# Interface edits in a minibinder against the bacterial activator of the ProP osmoprotectant transporter

Target sequence: MNDVVNKAPKAKSKNRAANMAALQQLMEAYPKTFDRKNVRPLKIGIQEDLIADEKVAKNKIKRALASYVRSLNYYRSLREGAERIDINGEAAGQVTKEESDHAKDKLKEINKARQEKRKEQEREERLSKKLEMLVTRK

Starting binder sequence: NKEKKEAIIIFRAYFVEYFAINKGSEFIKKILNMNEDEEDEAEEKFDKEWDKEWDELEKEWEEVEKEE

A model of the two together, with the target as the first chain:
């Protein structure tokens, strides 16, 4: 039995569905903390509090946090002086100037990369079509 | 030993934020011009890296606890 499942759309859809379900469970268990309409900075170390609270399975916490914090809105929430929130939605520290500056730098890099990646992708598409016509490449 | 334990506690506490800002930003940059299938594959790869780093930190913490 060959392992070509990695090319199957079902496997990719399965991961996305698992991430969405995990995030939904986290938002249902901690609605004051995780809110799609009001994304706020999280307490440093919140993952340990979530695990210790035992309302959501650890693997679900890992999935949900991965999805939640890699969003553009999360980076936008990292404003200097913004309150970080704990599992009860209560203030648990603040975003420092250094943390805010890092987030701003990453947002700038994302915008710049958006432009650069588009140009590179167009070049690669042109090259890829040429290689396909030559048949000597894959 | 106490200093090692404190360093591991700090690394664990900052894991989510550090990974989000660094690896998450790389993920966002990668997917900007990807189609839906490519985004799904990139998301799965991100999740594997996230899980690997998370589990490695848990292992390091368990080792420090044993050294008490």
């Amino acid at each position: 039995m060959n392992d070509v499942v990695n090319k199957a759309p079902k496997a990719k859809s399965k991961n996305r569905a698992a991430n969405m379900a995990a995030l939904q469970q986290l938002m249902e268990a901690y609605p004051k903390t995780f809110d799609r309409k009001n994304v706020r900075p999280l307490k440093i170390g919140i993952q340990e509090d979530l695990i210790a609270d035992e309302k959501v399975a650890k693997n679900k916490i890992k999935r949900a946090l991965a999805s939640y914090v890699r969003s553009l809105n999360y980076y936008r929430s990292l404003r200097e002086g913004a309150e970080r929130i704990d599992i009860n939605g209560e203030a648990a520290g603040q975003v420092t100037k250094e943390e805010s500056d890092h987030a701003k730098d990453k947002l700038k890099e994302i915008n710049k990369a958006r432009q650069e990646k588009r140009k590179e992708q167009e070049r690669e598409e042109r090259l890829s079509k040429k290689l396909e016509m030559l048949v000597t490449r894959k | 030993n106490k200093e090692k334990k404190e360093a591991i506690i700090i690394f664990r506490a900052y894991f989510v934020e550090y990974f989000a800002i660094n690896k998450g930003s790389e993920f966002i940059k990668k997917i900007l011009n990807m189609n839906e299938d490519e985004e799904d594959e990139a998301e799965e790869k991100f999740d594997k890296e996230w899980d690997k780093e998370w589990d490695e930190l848990e292992k390091e913490w368990e080792e420090v606890e044993k050294e008490e």

All structures and binding changes described here are computational predictions, not experimental observations.

## The central faces of the binder helices

The first mutant combines the binder edits Leu32Ala and Trp50Tyr and ranks about level with the starting sequence, which remains the working design. Tyr50 keeps the tryptophan's hydrogen bond to the backbone of target Lys62 and still lies against Lys62 and Ala66, but no longer reaches Leu65 or Val69. Ala32 stays beside target Ala113, loses Arg114 and gains a backbone hydrogen bond to Lys117. A smaller aromatic that can donate a hydrogen bond appears adequate at position 50, at least in this pairing.

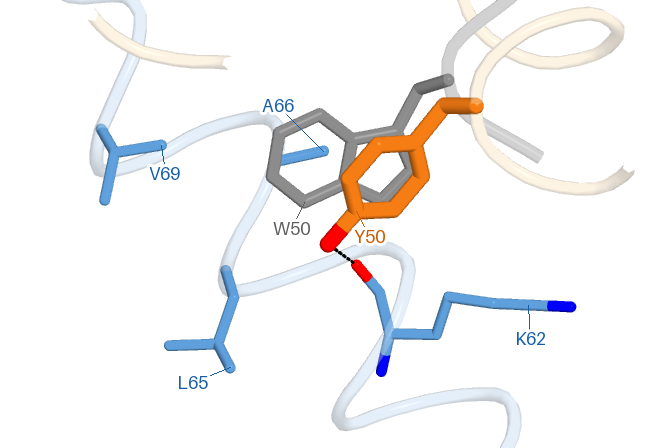
Trp50Tyr, with the old side chain in gray, the new one in orange, and target Lys62, Leu65, Ala66 and Val69 in blue. Here and below, any dashes link polar atoms that lie close in one sampled model; the discussion ignores those that don't recur across predictions.

With Ile21Trp and Trp50Gln, predicted affinity falls sharply. Binder Ile21 rests against target Leu78 and His102, whereas the bulkier tryptophan retains only His102. Gln50 merely grazes target Lys62 and Ala66 and lacks the backbone hydrogen bond. Both helices lose nonpolar contact, so the cost cannot be assigned to either edit alone.

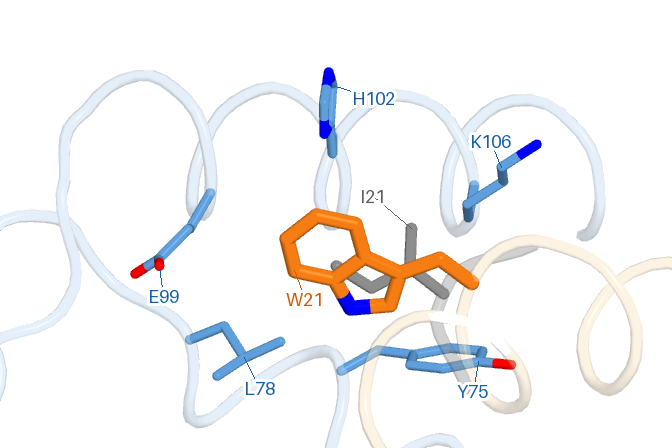
Ile21Trp among target Tyr75, Leu78, His102 and Lys106.

The Ala20Leu and Ile21Asn mutant ranks worse than the working design. Leu20 adds contact with target Tyr74 and Tyr75, but the polar Asn21 loses target Leu78. Nearby, binder Glu17 gives up its hydrogen bond to target Tyr74 and its contact with Leu78. Crowding at position 20 and lost hydrophobicity at position 21 are both plausible causes.

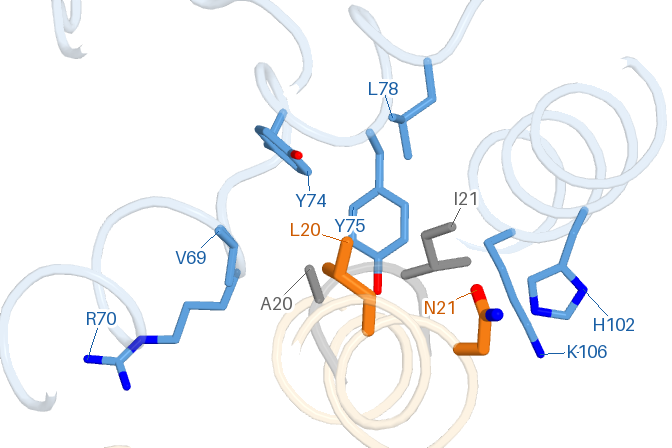
Ala20Leu and Ile21Asn with target Val69, Tyr74, Tyr75, Leu78 and His102.

Val16Leu together with Glu17Asp leaves predicted binding essentially unchanged, and neither is kept. Leu16 still touches target Gln47 and exchanges Val69 for Leu65. The shorter Asp17 loses contact with target Ile44 and Leu78 and sits near the like-charged Glu99, yet preserves the hydrogen bond to Tyr74 and the salt bridge with Arg84. These polar links may matter more than side-chain length.

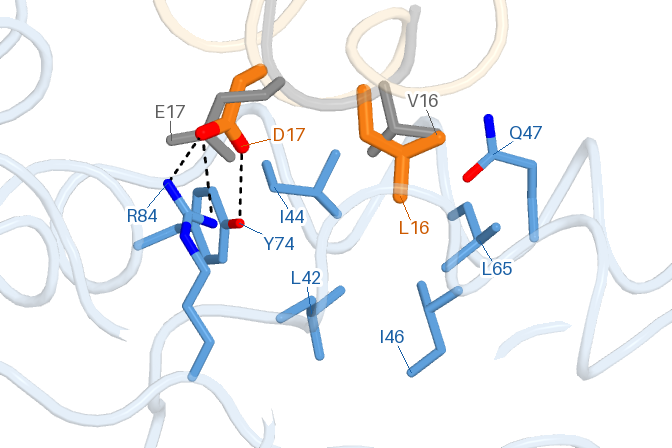
Val16Leu and Glu17Asp with target Ile44, Gln47, Leu65, Tyr74 and Arg84.

The calculation neither favors nor disfavors Arg12Ala with Glu56Lys, so the working design stands. Ala12 forfeits the arginine's salt bridge with target Glu48 while keeping the backbone hydrogen bond to Gln47. Binder position 56 has no steady partner with either charge. The lost salt bridge therefore seems dispensable.

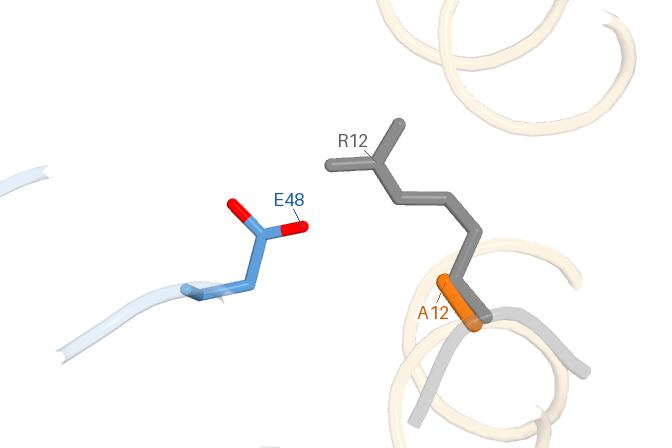
Arg12Ala beside target Glu48.

## Around target Arg70 and Arg84

Phe46Tyr outperforms the starting sequence in silico, and this mutant becomes the working design. The phenylalanine touches target Ala66 and Arg70, while the tyrosine touches only Arg70. Elsewhere, binder Asn33 gains a hydrogen bond to target Lys117, and some contacts lapse, including that of binder Glu17 with target Ile44. A more polar ring may suit the neighboring arginine, but no hydrogen bond from the new hydroxyl appears, and the contacts do not clearly explain the gain.

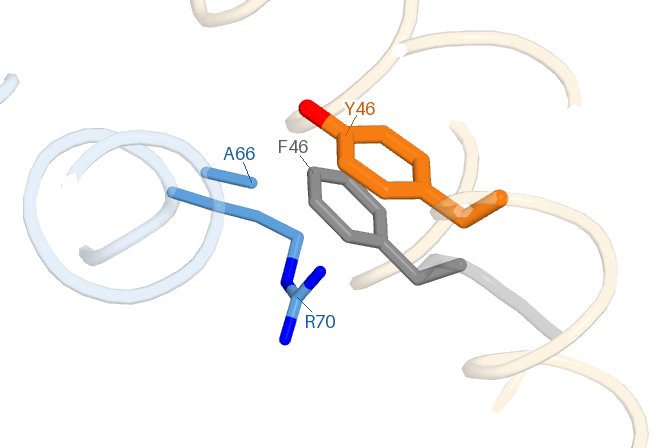
Phe46Tyr with target Ala66 and Arg70.

On this new background, Glu43Tyr is strongly disfavored by the calculation. Binder Glu43 forms a salt bridge with target Arg70 and a hydrogen bond to Asn19. The mutant cannot be placed reliably on the target, so its contacts are unknown. Replacing a carboxylate with a large neutral ring probably suits this basic patch poorly.

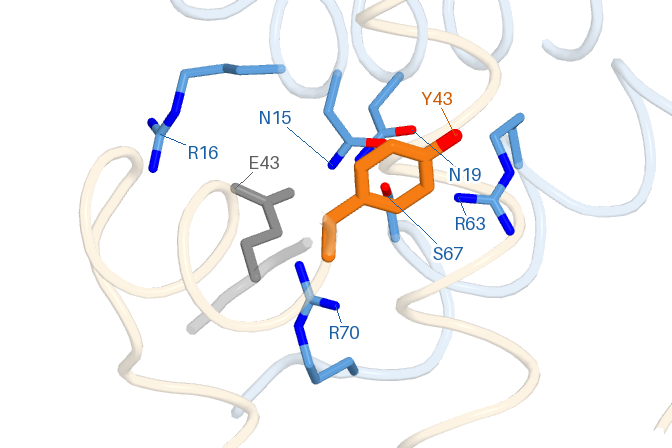
Glu43Tyr, overlaid on the working design's pose, near target Arg16, Asn19, Arg63 and Arg70.

Predicted binding is also far weaker with Glu17Arg, for which no dependable bound arrangement emerges. The original glutamate bonds to target Tyr74 and pairs with Arg84. Reversing its charge would set one arginine against another, and the nearby acid of target Glu99 evidently does not compensate.

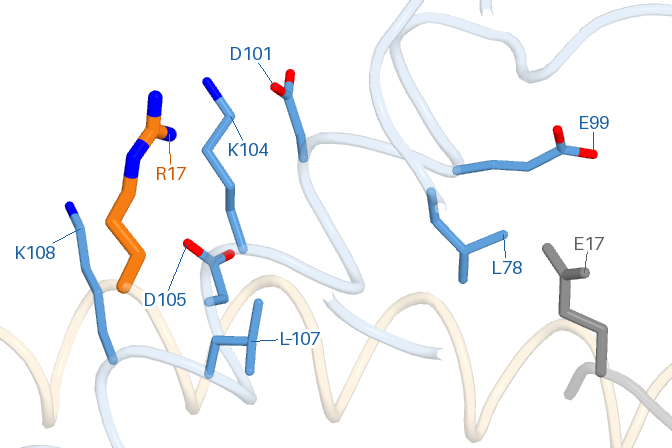
Glu17Arg, superimposed on the working design's pose, with target Leu78, Glu99, Asp101 and Asp105.

Glu17Asp on its own ranks about the same as the working design and is not adopted. The aspartate maintains the links to target Tyr74 and Arg84, leaning on Tyr74 where the glutamate leans on Leu78. Set beside the arginine result, this suggests that binder position 17 needs a negative charge and accepts either length.

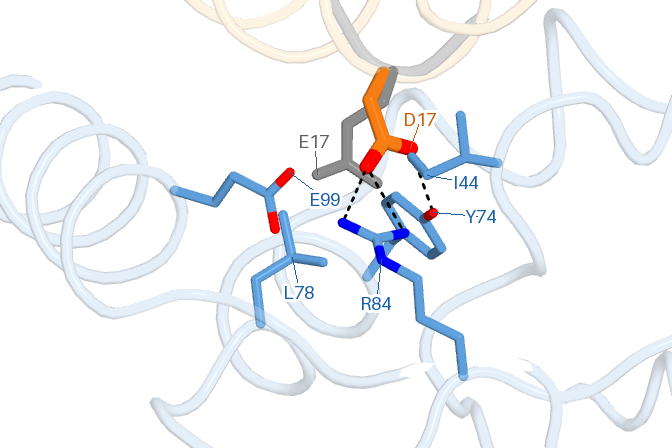
Glu17Asp with target Ile44, Tyr74, Leu78, Arg84 and Glu99.

## The binder loop and the helices on either side

Asn35Asp makes no appreciable difference to predicted affinity and is set aside. Neither side chain at this binder loop position holds a steady contact with the target. The hydrogen bond from binder Asn33 to target Lys117 disappears without evident cost, which argues against it as the source of the Phe46Tyr gain.

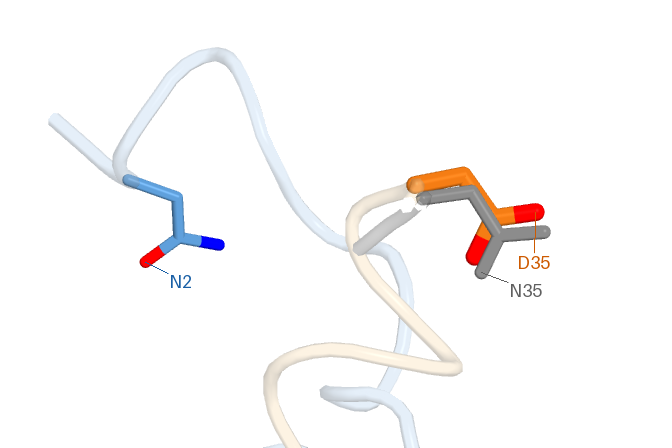
Asn35Asp shown with target Asn2.

Pairing Glu17Asp with Trp54Glu gives a mutant that ranks far worse, and its position on the target is uncertain. Because Glu17Asp alone is neutral on this background, Trp54Glu is the likely cause. Binder Trp54 covers target Gln47, Lys62 and Leu65, and a small charged side chain would be a poor substitute for its broad ring.

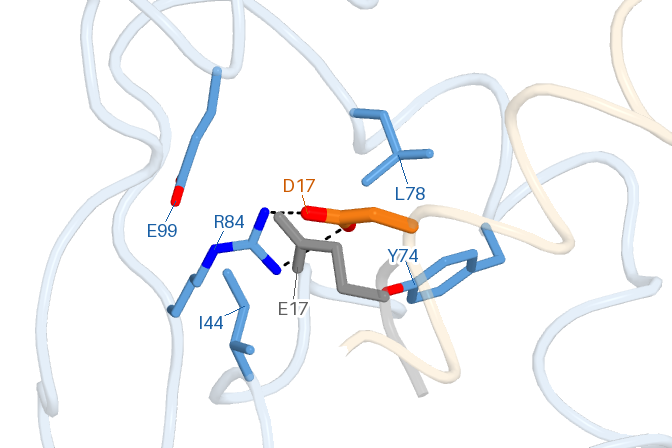
The Glu17Asp edit of this pair, with target Tyr74, Leu78, Arg84 and Glu99.

The mutant carrying Phe27Tyr and Asn35Leu underperforms severely in silico and yields no trustworthy model of the complex. In the working design, Phe27 lies against target Arg70, while binder Asn35 has no lasting target contact. The added hydroxyl may be hard to accommodate, or leucine may disturb the loop. Tolerance of aspartate at position 35 does not establish tolerance of leucine, so the cause stays open.

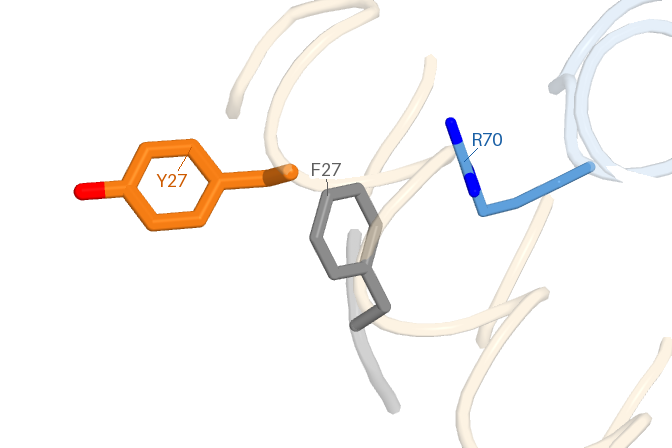
Phe27Tyr, laid onto the working design's pose, beside target Arg70.

Predicted affinity drops steeply with Trp50Met. The tryptophan donates a hydrogen bond to the backbone of target Lys62 and sits over Leu65, Ala66 and Val69, whereas the mutant has no reliably modelled interface. Methionine is hydrophobic but offers neither a ring nor a side-chain donor. A need for one or both would fit the earlier mutants, in which tyrosine is tolerated and glutamine accompanies a large loss.

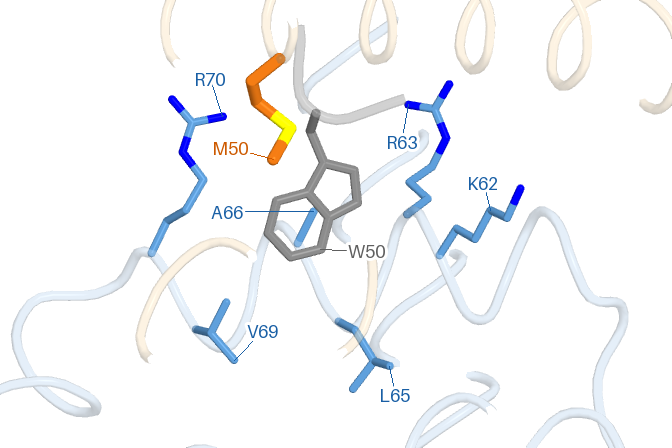
Trp50Met with target Lys62, Leu65, Ala66 and Val69.

Tyr14Arg ranks on a par with the working design and is not carried forward. Like the tyrosine, Arg14 touches target Ile44, and it adds a salt bridge with Glu99. The new charge pair brings no evident benefit, perhaps because water competes well for both partners.

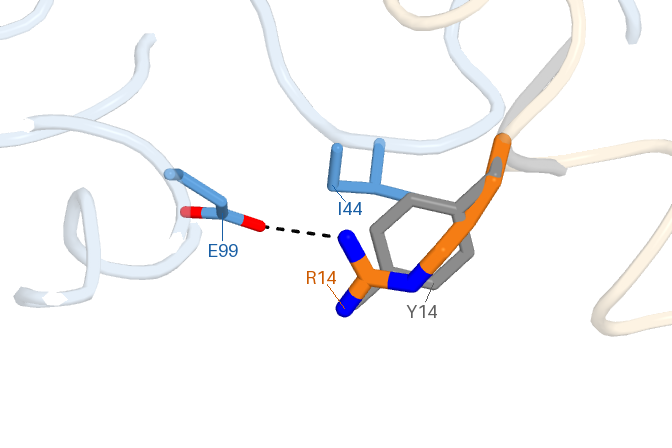
Tyr14Arg with target Ile44 and Glu99.

The calculation heavily disfavors Ile21Tyr. The ring keeps contact with target His102 but loses Leu78, and binder Asn22 no longer hydrogen-bonds to that histidine. Tryptophan, asparagine and tyrosine at position 21 all lose target Leu78, and all occur in mutants that rank worse. This single edit gives the clearest sign that the site prefers a compact aliphatic side chain.

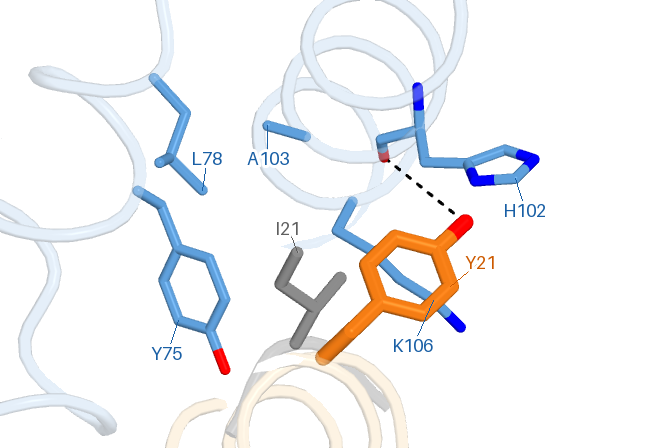
Ile21Tyr among target Tyr75, Leu78, His102, Ala103 and Lys106.

With Trp54Met, predicted binding is weaker. Methionine still reaches target Gln47 and Lys62 but not Leu65. The loss is milder than in the mutant containing Trp54Glu, suggesting that a flexible nonpolar chain replaces part of what the indole ring provides.

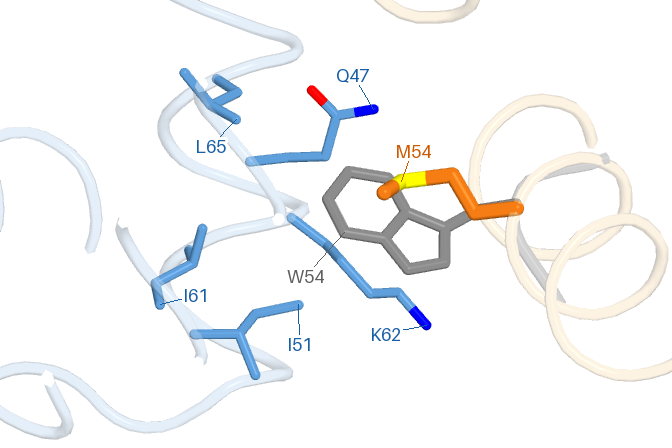
Trp54Met with target Gln47, Ile51, Ile61, Lys62 and Leu65.

## Along the target surface from Lys62 to Tyr75

Glu36Gly combined with Asp51Phe leaves the ranking much as it is, and the working design is retained. Binder position 36 has no steady target contact before or after. Phe51 trades the aspartate's salt bridge with target Arg63 for packing against that residue, while staying in touch with Lys62. The added surface contact may offset the lost charge pair.

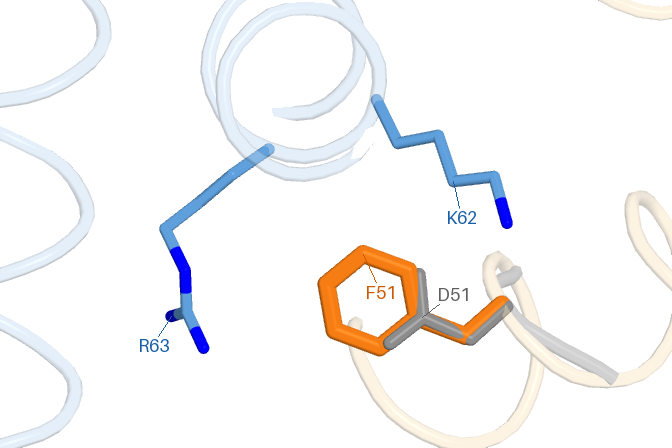
Asp51Phe beside target Lys62 and Arg63.

Predicted affinity holds steady with Ile28Leu, which is not kept. Leucine preserves the isoleucine's contacts with target Ser71, Tyr75 and Ile110 and also reaches Arg70. This site appears to accept either branching pattern in a hydrophobic side chain of the same size.

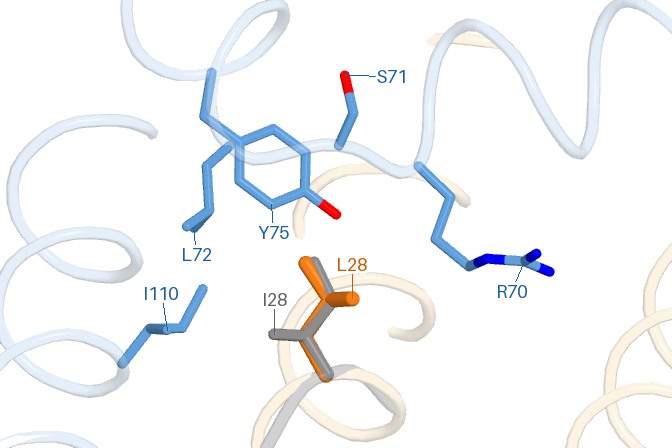
Ile28Leu among target Arg70, Ser71, Leu72, Tyr75 and Ile110.

The Asn22Asp and Asp47Asn mutant ranks better, and both edits enter the working design. Asp22 keeps the hydrogen bond to target His102, while neighboring binder Ile21 gains contact with target Tyr75 and Ala103, and binder Tyr14 bonds to target Glu99. Asn47 still rests on target Arg63 but gives up salt bridges with Arg63 and Arg70 and hydrogen bonds to Asn15 and Asn19. Closer seating of binder Ile21 may outweigh these losses, although the contributions of the two edits cannot be separated.

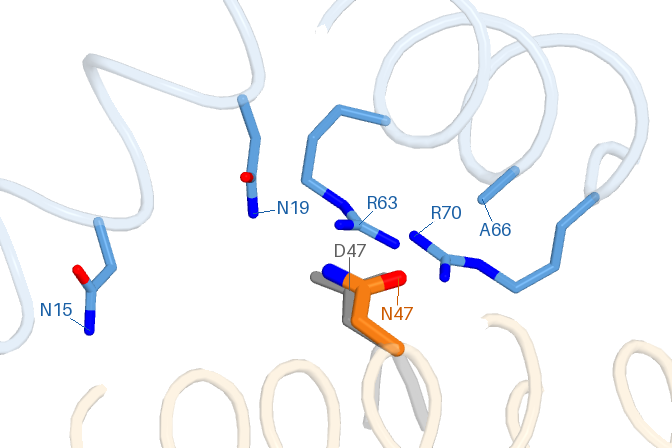
Asp47Asn with target Asn15, Asn19, Arg63, Ala66 and Arg70.

## The whole interface

The best design overall carries Asn22Asp, Phe46Tyr and Asp47Asn. It ranks far better than the starting sequence, and its interface is predicted with confidence.

Final binder sequence: NKEKKEAIIIFRAYFVEYFAIDKGSEFIKKILNMNEDEEDEAEEKYNKEWDKEWDELEKEWEEVEKEE

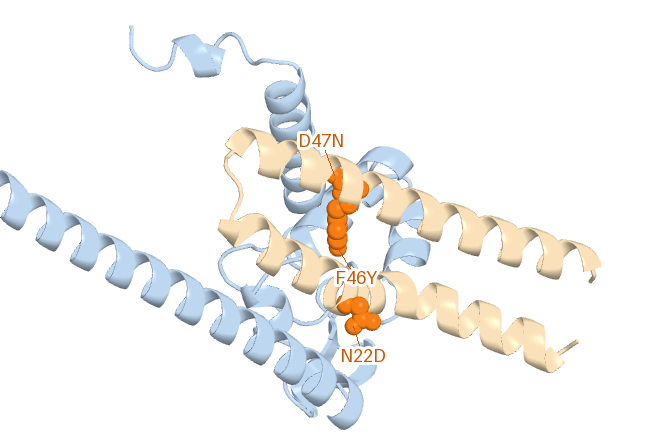
The final complex, with the target in pale blue, the binder in pale orange and the side chains that differ from the start as orange spheres.

Against this target, the predictions favor hydrophobic anchors on both binder helices. Position 21 does best with the compact isoleucine, set against target Leu78 and His102. Binder position 50 favors an aromatic side chain able to hydrogen-bond to the backbone of target Lys62, and position 54 favors tryptophan across target Gln47, Lys62 and Leu65. Binder position 28 takes isoleucine or leucine.

The calculation also favors acids at binder position 17, where glutamate or aspartate meets target Tyr74 and Arg84, and at position 43, where glutamate faces target Arg70. Tyrosine is preferred to phenylalanine at binder position 46, and Asp22 and Asn47 are favored as a pair. Salt bridges are not equally valuable, since mutants that add or remove them at binder positions 12, 14 and 51 show little predicted change.

The edits to avoid, by these predictions, are bulky aromatics and probably polar residues at binder position 21, a positive charge at 17, tyrosine in place of the acid at 43, and loss of the aromatic ring at 50 or 54. Phe27Tyr with Asn35Leu is disfavored as a combination.